# Mutating a nanobody against a TY-Chap domain

The target was the TY-Chap N-terminal domain-containing protein from Actinomycetes.

Target sequence: MSDWNDFAGRLRRDLADLADEDIVVLVYGVGGVQFAQTPRLLLTEAITGPVHAPPVPEQQYAALVALGWSPPDVPHYTNWHLELPWPATSAQYDATTSRFVQTLRDVLNVPSPSDLAIKAWNDNTHKPLDLAIALSISQ

Starting nanobody, numbered sequentially along the chain: QWQLVESGGGLVQAGGSLRLSCTASGFTVSRHVVGWYRQTAGNEREWVAFIDTFGYTNYADSVKGRFTISRDNAKNTVYLQMNSLKPEDTAVYYCAAYDPTRELRSWGQGTPVTVSS

Predicted complex (target, then binder):
Amino acid sequence: MSDWNDFAGRLRRDLADLADEDIVVLVYGVGGVQFAQTPRLLLTEAITGPVHAPPVPEQQYAALVALGWSPPDVPHYTNWHLELPWPATSAQYDATTSRFVQTLRDVLNVPSPSDLAIKAWNDNTHKPLDLAIALSISQ
Amino acid sequence: QWQLVESGGGLVQAGGSLRLSCTASGFTVSRHVVGWYRQTAGNEREWVAFIDTFGYTNYADSVKGRFTISRDNAKNTVYLQMNSLKPEDTAVYYCAAYDPTRELRSWGQGTPVTVSS
């Protein structure tokens, strides 16, 4: 099983198990993905770098649109974004997992999940999260 | 308990500069979107700038090129450097922190800025 397939399986489980105010940020270089659980929705985001300087390359922009991301809309959304209802269906979590993996691997060119940095906490309790994807990242 | 304290406001001549500070306690500014808003009497608060969890900045068109938002994680503080000030910048400036989900978590008490012509 590729390390991306293992990461995807772990991410799928983590997405379904998020509690209210769980915040996860996956960082690679100037970009990454992040997601935050609220009582009503799960906010998912892709970060490609500064919105205004330099411009996002045309091919990268098109790839993010094709994956279903909505482009930044400042001040309302600083990043590429997509919201899911909470609770979401199994199909919605599956699609979200695939979108995150394709974004990281194919758009942001992350070589391996072990090249990611993770920041994860609950914003109400301030405690770090115990996520399955941390095992794929920490090696 | 989240708290934000703004400081650095005052009276300044047009063309001058001020630096506002927003110091947080009870949470870590680098984990949140922190923004500046301003308000004149009788009007709704107007968005000015914010800095996100990656450290990337965004500005309202009316201040772009003149104002700079920055963050010092060691001091748990966000700054707004305001240059080339105009009388139209006269307002009470508020800082606010949002979680990554865009829910407003706190407003500070505000710091007044007056730009004389």

All structures and binding outcomes here are computational predictions, and none was measured in the lab.

## Trial 1: P100W/E103L

Both mutations were in the nanobody's CDR3, where P100 rested against target I23 and E103 sat near the like-charged target E21. The variant ranked far higher than the starting design and became the baseline.

W100 kept the contact with target I23 and extended across target Q34, A36 and W121. L103 only grazed target R40, but the unfavorable charge pairing was gone, as were those of binder D99 with target E21 and D123. Broader coverage of the target's strands and less repulsion probably both helped, though their shares could not be separated.

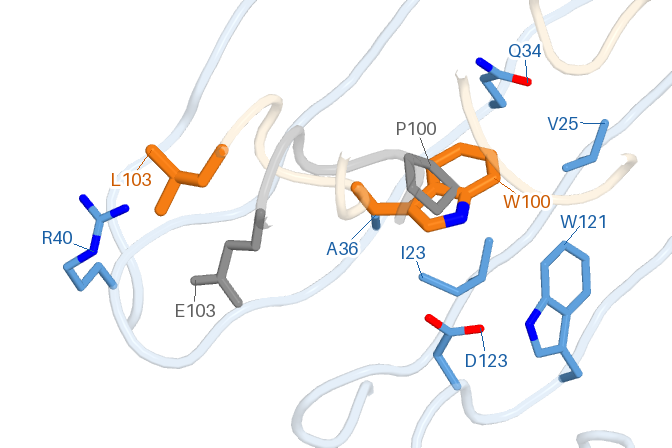
P100W/E103L near target I23, Q34, A36, R40 and W121, with old side chains in gray, new ones in orange and target residues in blue. Each close-up shows one of several predicted models, with close polar atoms joined by dashes; the text follows the consensus of the predictions, so the two can differ.

## Trial 2: Y56D/R102L

In CDR2, Y56 hydrogen-bonded to the backbone of target V30 and packed against target V30, I47, G49 and P50. In CDR3, R102 lay against target Y77. Replacing both sharply reduced predicted binding, so the baseline stayed.

The variant had no reliable docked position. A short, charged aspartate would plausibly be a poor substitute for a ring on that nonpolar patch, but R102L may also have contributed.

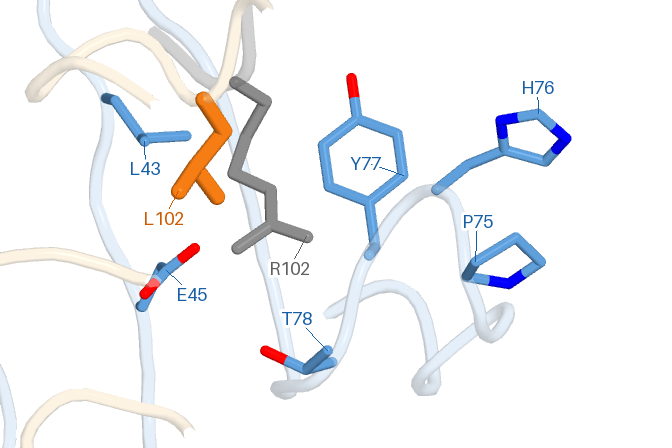
R102L laid onto the earlier design's pose, near target L43, E45, Y77 and T78.

## Trial 3: R31N/W100P

R31 in CDR1 leaned on target W121, which binder W100 also touched along with target I23, Q34 and A36. This pair ranked far lower and was discarded.

N31 still met target W121 and added a hydrogen bond to target K119, while P100 reached only target I23. Binder W2 and F50 picked up contacts, and binder R102 lost target Y77. Losing the tryptophan's broad surface was the likeliest cause of the drop.

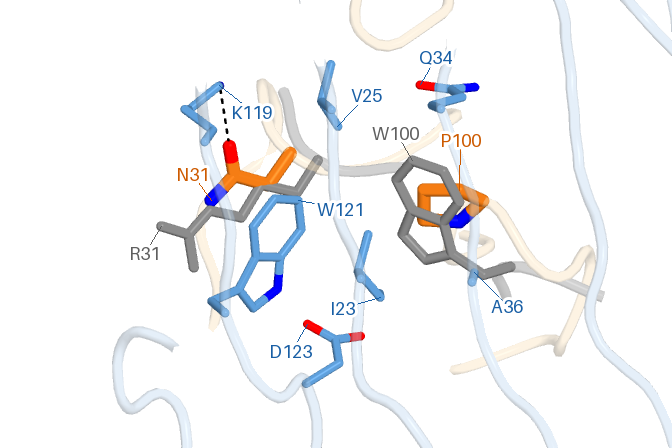
R31N/W100P with target I23, Q34, A36, K119 and W121.

## Trial 4: N58Y/T101S

N58 in CDR2 touched target V74, and T101 in CDR3 touched target T38. Together the mutations were predicted to boost binding, and both entered the baseline.

Y58 spanned the target loop residues V51, V74 and T78. S101 stayed against target T38 and made a backbone hydrogen bond to target R40, while binder R102 gained target L43. The larger ring may have bridged the loops better, and the smaller serine may have let CDR3 settle closer.

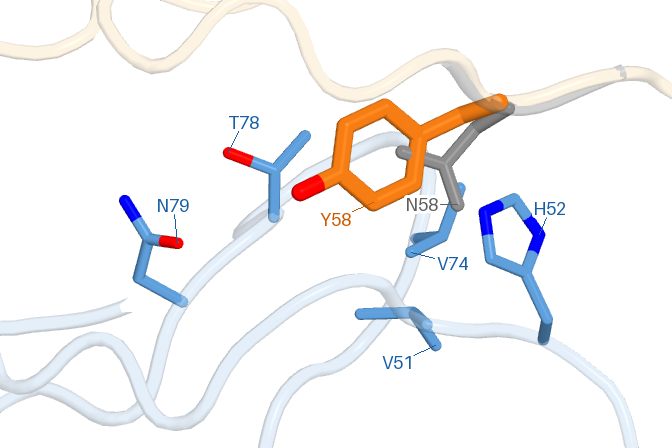
N58Y among target V51, H52, V74 and T78.

## Trial 5: F54L/S101T/R105Y

F54 in CDR2 sat in a hydrophobic patch formed by target V25, V27, V30, G31 and I47. In CDR3, S101 engaged target T38 and R40, while R105 had no consistent partner. Predicted binding was greatly reduced, and none of the mutations was kept.

No dependable complex emerged. Leucine may have underfilled the phenylalanine's site, although the CDR3 changes could share the blame.

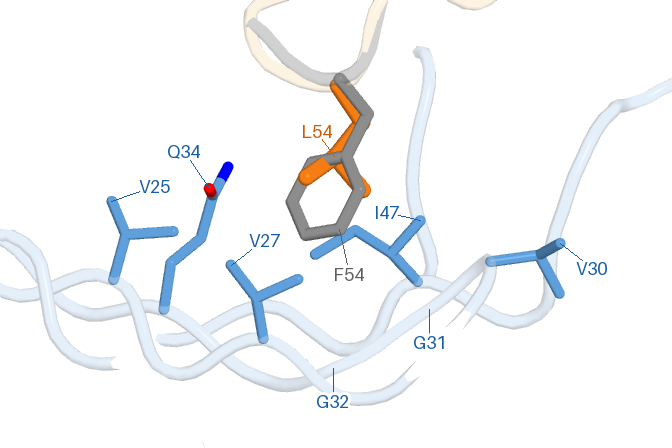
F54L superimposed on the earlier design's pose, beside target V25, V27, V30, G31 and I47.

## Trial 6: Y56L/S101D/R102A

Binder Y56 held the target loops around V30 and P50, binder S101 met target T38 and R40, and binder R102 lay across target L43 and Y77. The variant ranked far below the baseline and was dropped.

Its placement was too uncertain to read contacts from. Leucine cannot make the tyrosine's side-chain hydrogen bond, alanine removes most of the arginine's surface, and aspartate adds negative charge near an acidic part of the target. Any of these could have mattered.

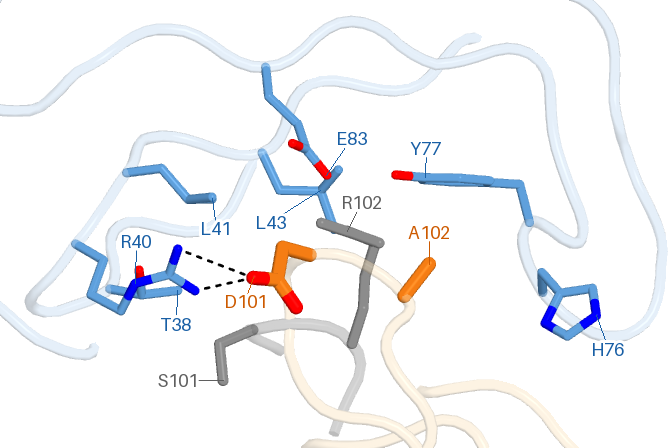
S101D/R102A with target T38, R40, L43, Y77 and E83.

## Trial 7: F54L/W100P

This trial replaced two binder rings: F54, on the target's valine-rich patch, and W100, on the strand surface around target I23 and W121. It ranked lower, leaving the baseline in place.

L54 retained only target I47, and P100 touched target I23 and D123. Binder Y56 also lost target I47. New contacts from binder S101 and R102 apparently did not make up for the shrunken nonpolar coverage.

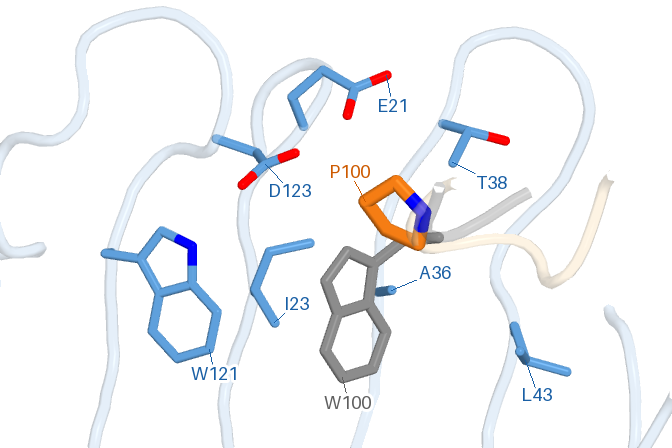
W100P near target I23, A36, W121 and D123.

## Trial 8: Y56M/Y98N/S101Y

Binder Y56 supplied ring packing and the hydrogen bond to target V30. In CDR3, Y98 merely brushed target P75, and S101 sat by target T38 and R40. The combination was predicted to diminish binding greatly and was not carried forward.

The nanobody could not be placed with confidence. Methionine is hydrophobic but lacks both the flat ring and the hydroxyl, and a tyrosine at 101 may have crowded a spot that accommodated serine.

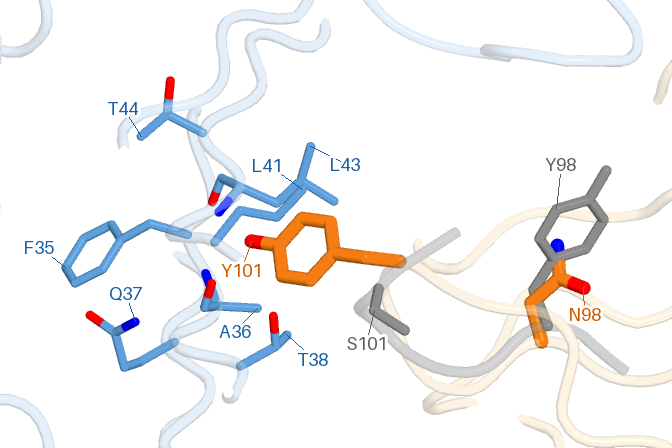
Y98N/S101Y laid onto the earlier design's pose, near target A36, T38, L41 and L43.

## Trial 9: G26S/F54Y/Y56N

G26 in CDR1 made only glancing contact with target H126, whereas binder F54 and Y56 shared the surface around target V30 and I47. The variant ranked far lower, and the baseline held.

With no trustworthy pose, the explanation remained tentative. Both CDR2 mutations put more polar groups against a largely nonpolar surface, where shedding water without gaining a hydrogen bond would be costly.

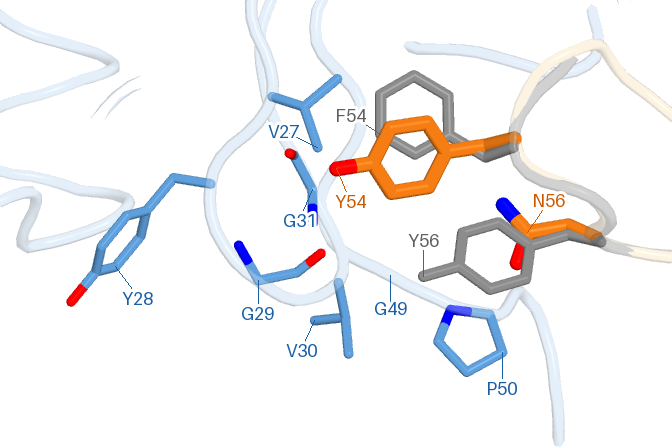
F54Y/Y56N overlaid on the earlier design's pose, with target V27, V30, G31, G49 and P50.

## Trial 10: W100P/S101T

These mutations restored the starting residues at neighboring CDR3 positions. W100 had covered target I23, Q34, A36 and W121, and S101 had engaged target T38 and R40. Predicted binding fell steeply, so the reversions were rejected.

No well-defined binding mode was found. Threonine at 101 had been compatible with a docked complex in trial 1, which made the missing tryptophan the stronger suspect.

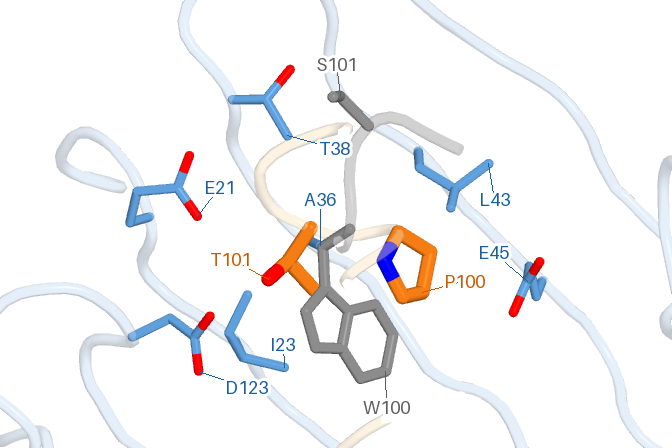
W100P/S101T placed on the earlier design's pose, near target I23, A36, T38 and D123.

## Trial 11: Y56Q/S101Y

Binder Y56 lay against target V30, I47, G49 and P50, and binder S101 against target T38, with a backbone hydrogen bond to target R40. This variant ranked far lower and was set aside.

Its position on the target was unresolved. Glutamine can donate a hydrogen bond but offers no aromatic face, which may explain part of the loss. As in trial 8, the extra bulk at 101 was an alternative cause.

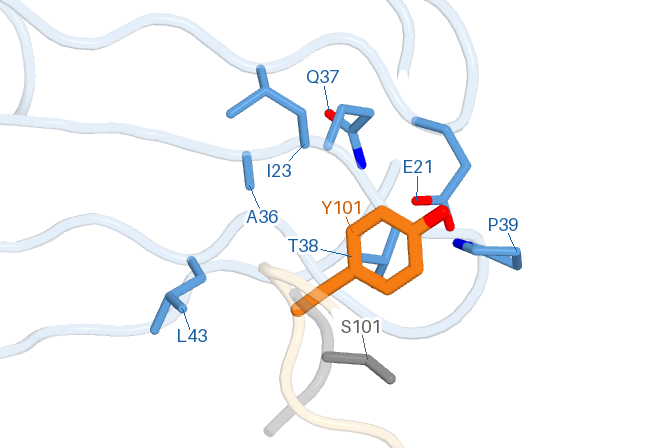
S101Y laid onto the earlier design's pose, beside target A36, Q37, T38 and P39.

## Trial 12: R31N/F50L/L103I

One residue changed in each CDR. R31 rested on target W121, F50 rested on target P75, and L103 had no persistent contact. Predicted binding was improved, and this variant became the baseline.

N31 kept target W121 and hydrogen-bonded to target K119. L50 still met target P75, and I103 just skimmed target R40. Swapping a positive side chain for a neutral hydrogen-bond acceptor beside a lysine was a plausible source of the gain, though it was not tested alone. In trial 3, W100P could have masked the same benefit.

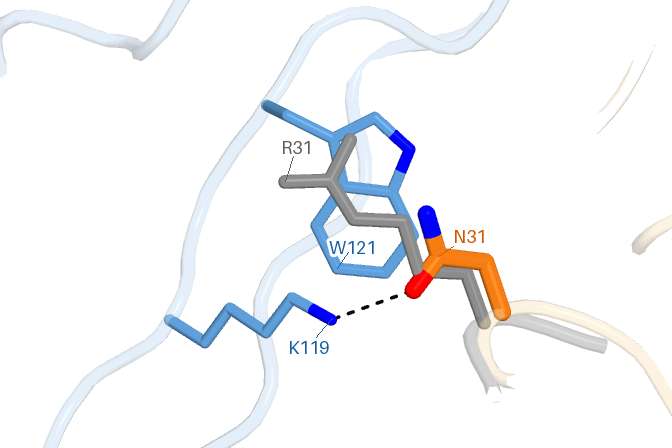
R31N next to target K119 and W121.

## Trial 13: N31R/L50F/W100P

Three binder positions returned to their starting residues. N31 had contacted target K119 and W121, L50 had touched target P75, and W100 had covered the strands around target I23 and Q34. The result ranked far below the baseline, which was retained.

No convincing pose remained. The loss fit the pattern of the other variants that restored P100, and giving up the hydrogen bond to target K119 may have added to it.

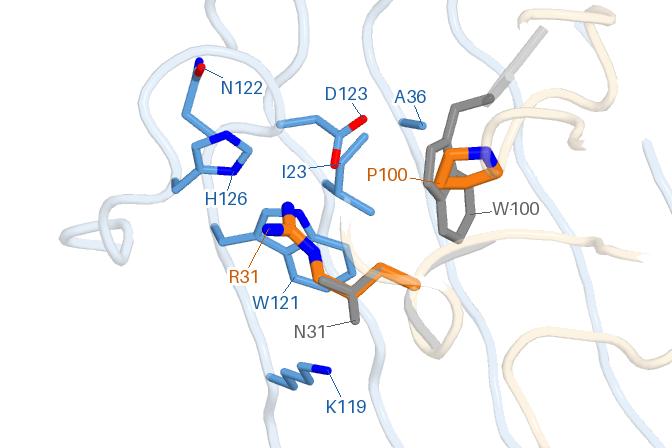
N31R/W100P superimposed on the earlier design's pose, with target I23, A36, K119 and W121.

## Trial 14: G26H/S101N

In this baseline, binder G26 lightly touched target H126, and binder S101 made only faint contact with target T38, R40, L41 and E83. The pair was predicted to diminish binding and was not adopted.

H26 found no stable partner, while N101 packed against and hydrogen-bonded to target T38. Next door, binder R102 gained a hydrogen bond to the backbone of target H76 but lost its salt bridge with target E45. The larger residue at 101 may have nudged the loop into that unfavorable trade.

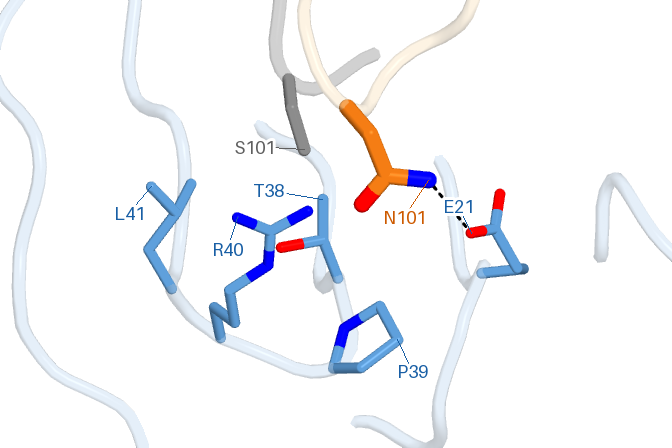
S101N near target T38, P39, R40 and L41.

## Trial 15: Y58W/Y98F/I103Y

Binder Y58 lay across target V51, V74 and T78. In CDR3, Y98 by now hydrogen-bonded to the backbone of target P75, and I103 grazed target R40. The variant ranked lower, so the baseline stood.

W58 kept the tyrosine's partners and added target H52, and Y103 packed against and hydrogen-bonded to target R40. F98, lacking the hydroxyl, no longer held the target. That loss may have outweighed the additions, but the contacts alone did not clearly explain the result.

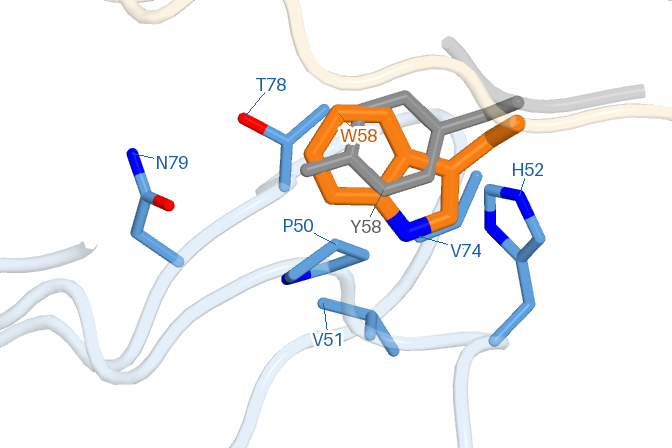
Y58W among target V51, H52, V74 and T78.

## The final design

The best design came from trial 12 and carried R31N/F50L/N58Y/P100W/T101S/E103I relative to the start. It ranked far higher than the starting nanobody, and its interface was predicted with confidence.

Final sequence: QWQLVESGGGLVQAGGSLRLSCTASGFTVSNHVVGWYRQTAGNEREWVALIDTFGYTYYADSVKGRFTISRDNAKNTVYLQMNSLKPEDTAVYYCAAYDWSRILRSWGQGTPVTVSS

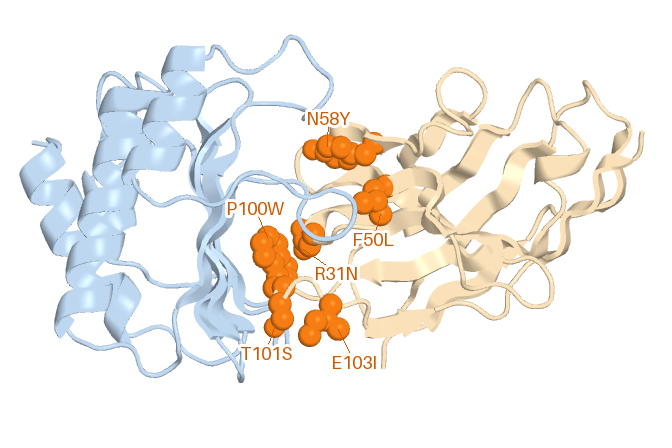
The final complex, with the target in pale blue, the nanobody in pale orange and side chains that differ from the start as orange spheres.

## What this target wants from a binder

The predictions favored aromatic side chains spread over the target's nonpolar surfaces. Binder W100 covered target I23, Q34, A36 and W121, and binder F54 filled the valine-rich patch. Binder Y56 combined loop packing with a hydrogen bond to the backbone of target V30, while binder Y58 bridged target V51, V74 and T78. Framework W47 and CDR2 L50 added packing around target P75.

Around that core, the favored design had well-matched polar pairs: binder N31 with target K119, binder H32 with target D123, binder Y98 with the backbone of target P75, and binder R102 with target E45. It also had a small serine at 101 and an uncharged aliphatic residue at 103.

Mutations always came in groups, so preferences at single positions remain inferences. With that caveat, the predictions favored avoiding proline at 100, replacements for F54 or Y56, bulky or acidic residues at 101, loss of the arginine at 102, and negative charge near target E21 and D123.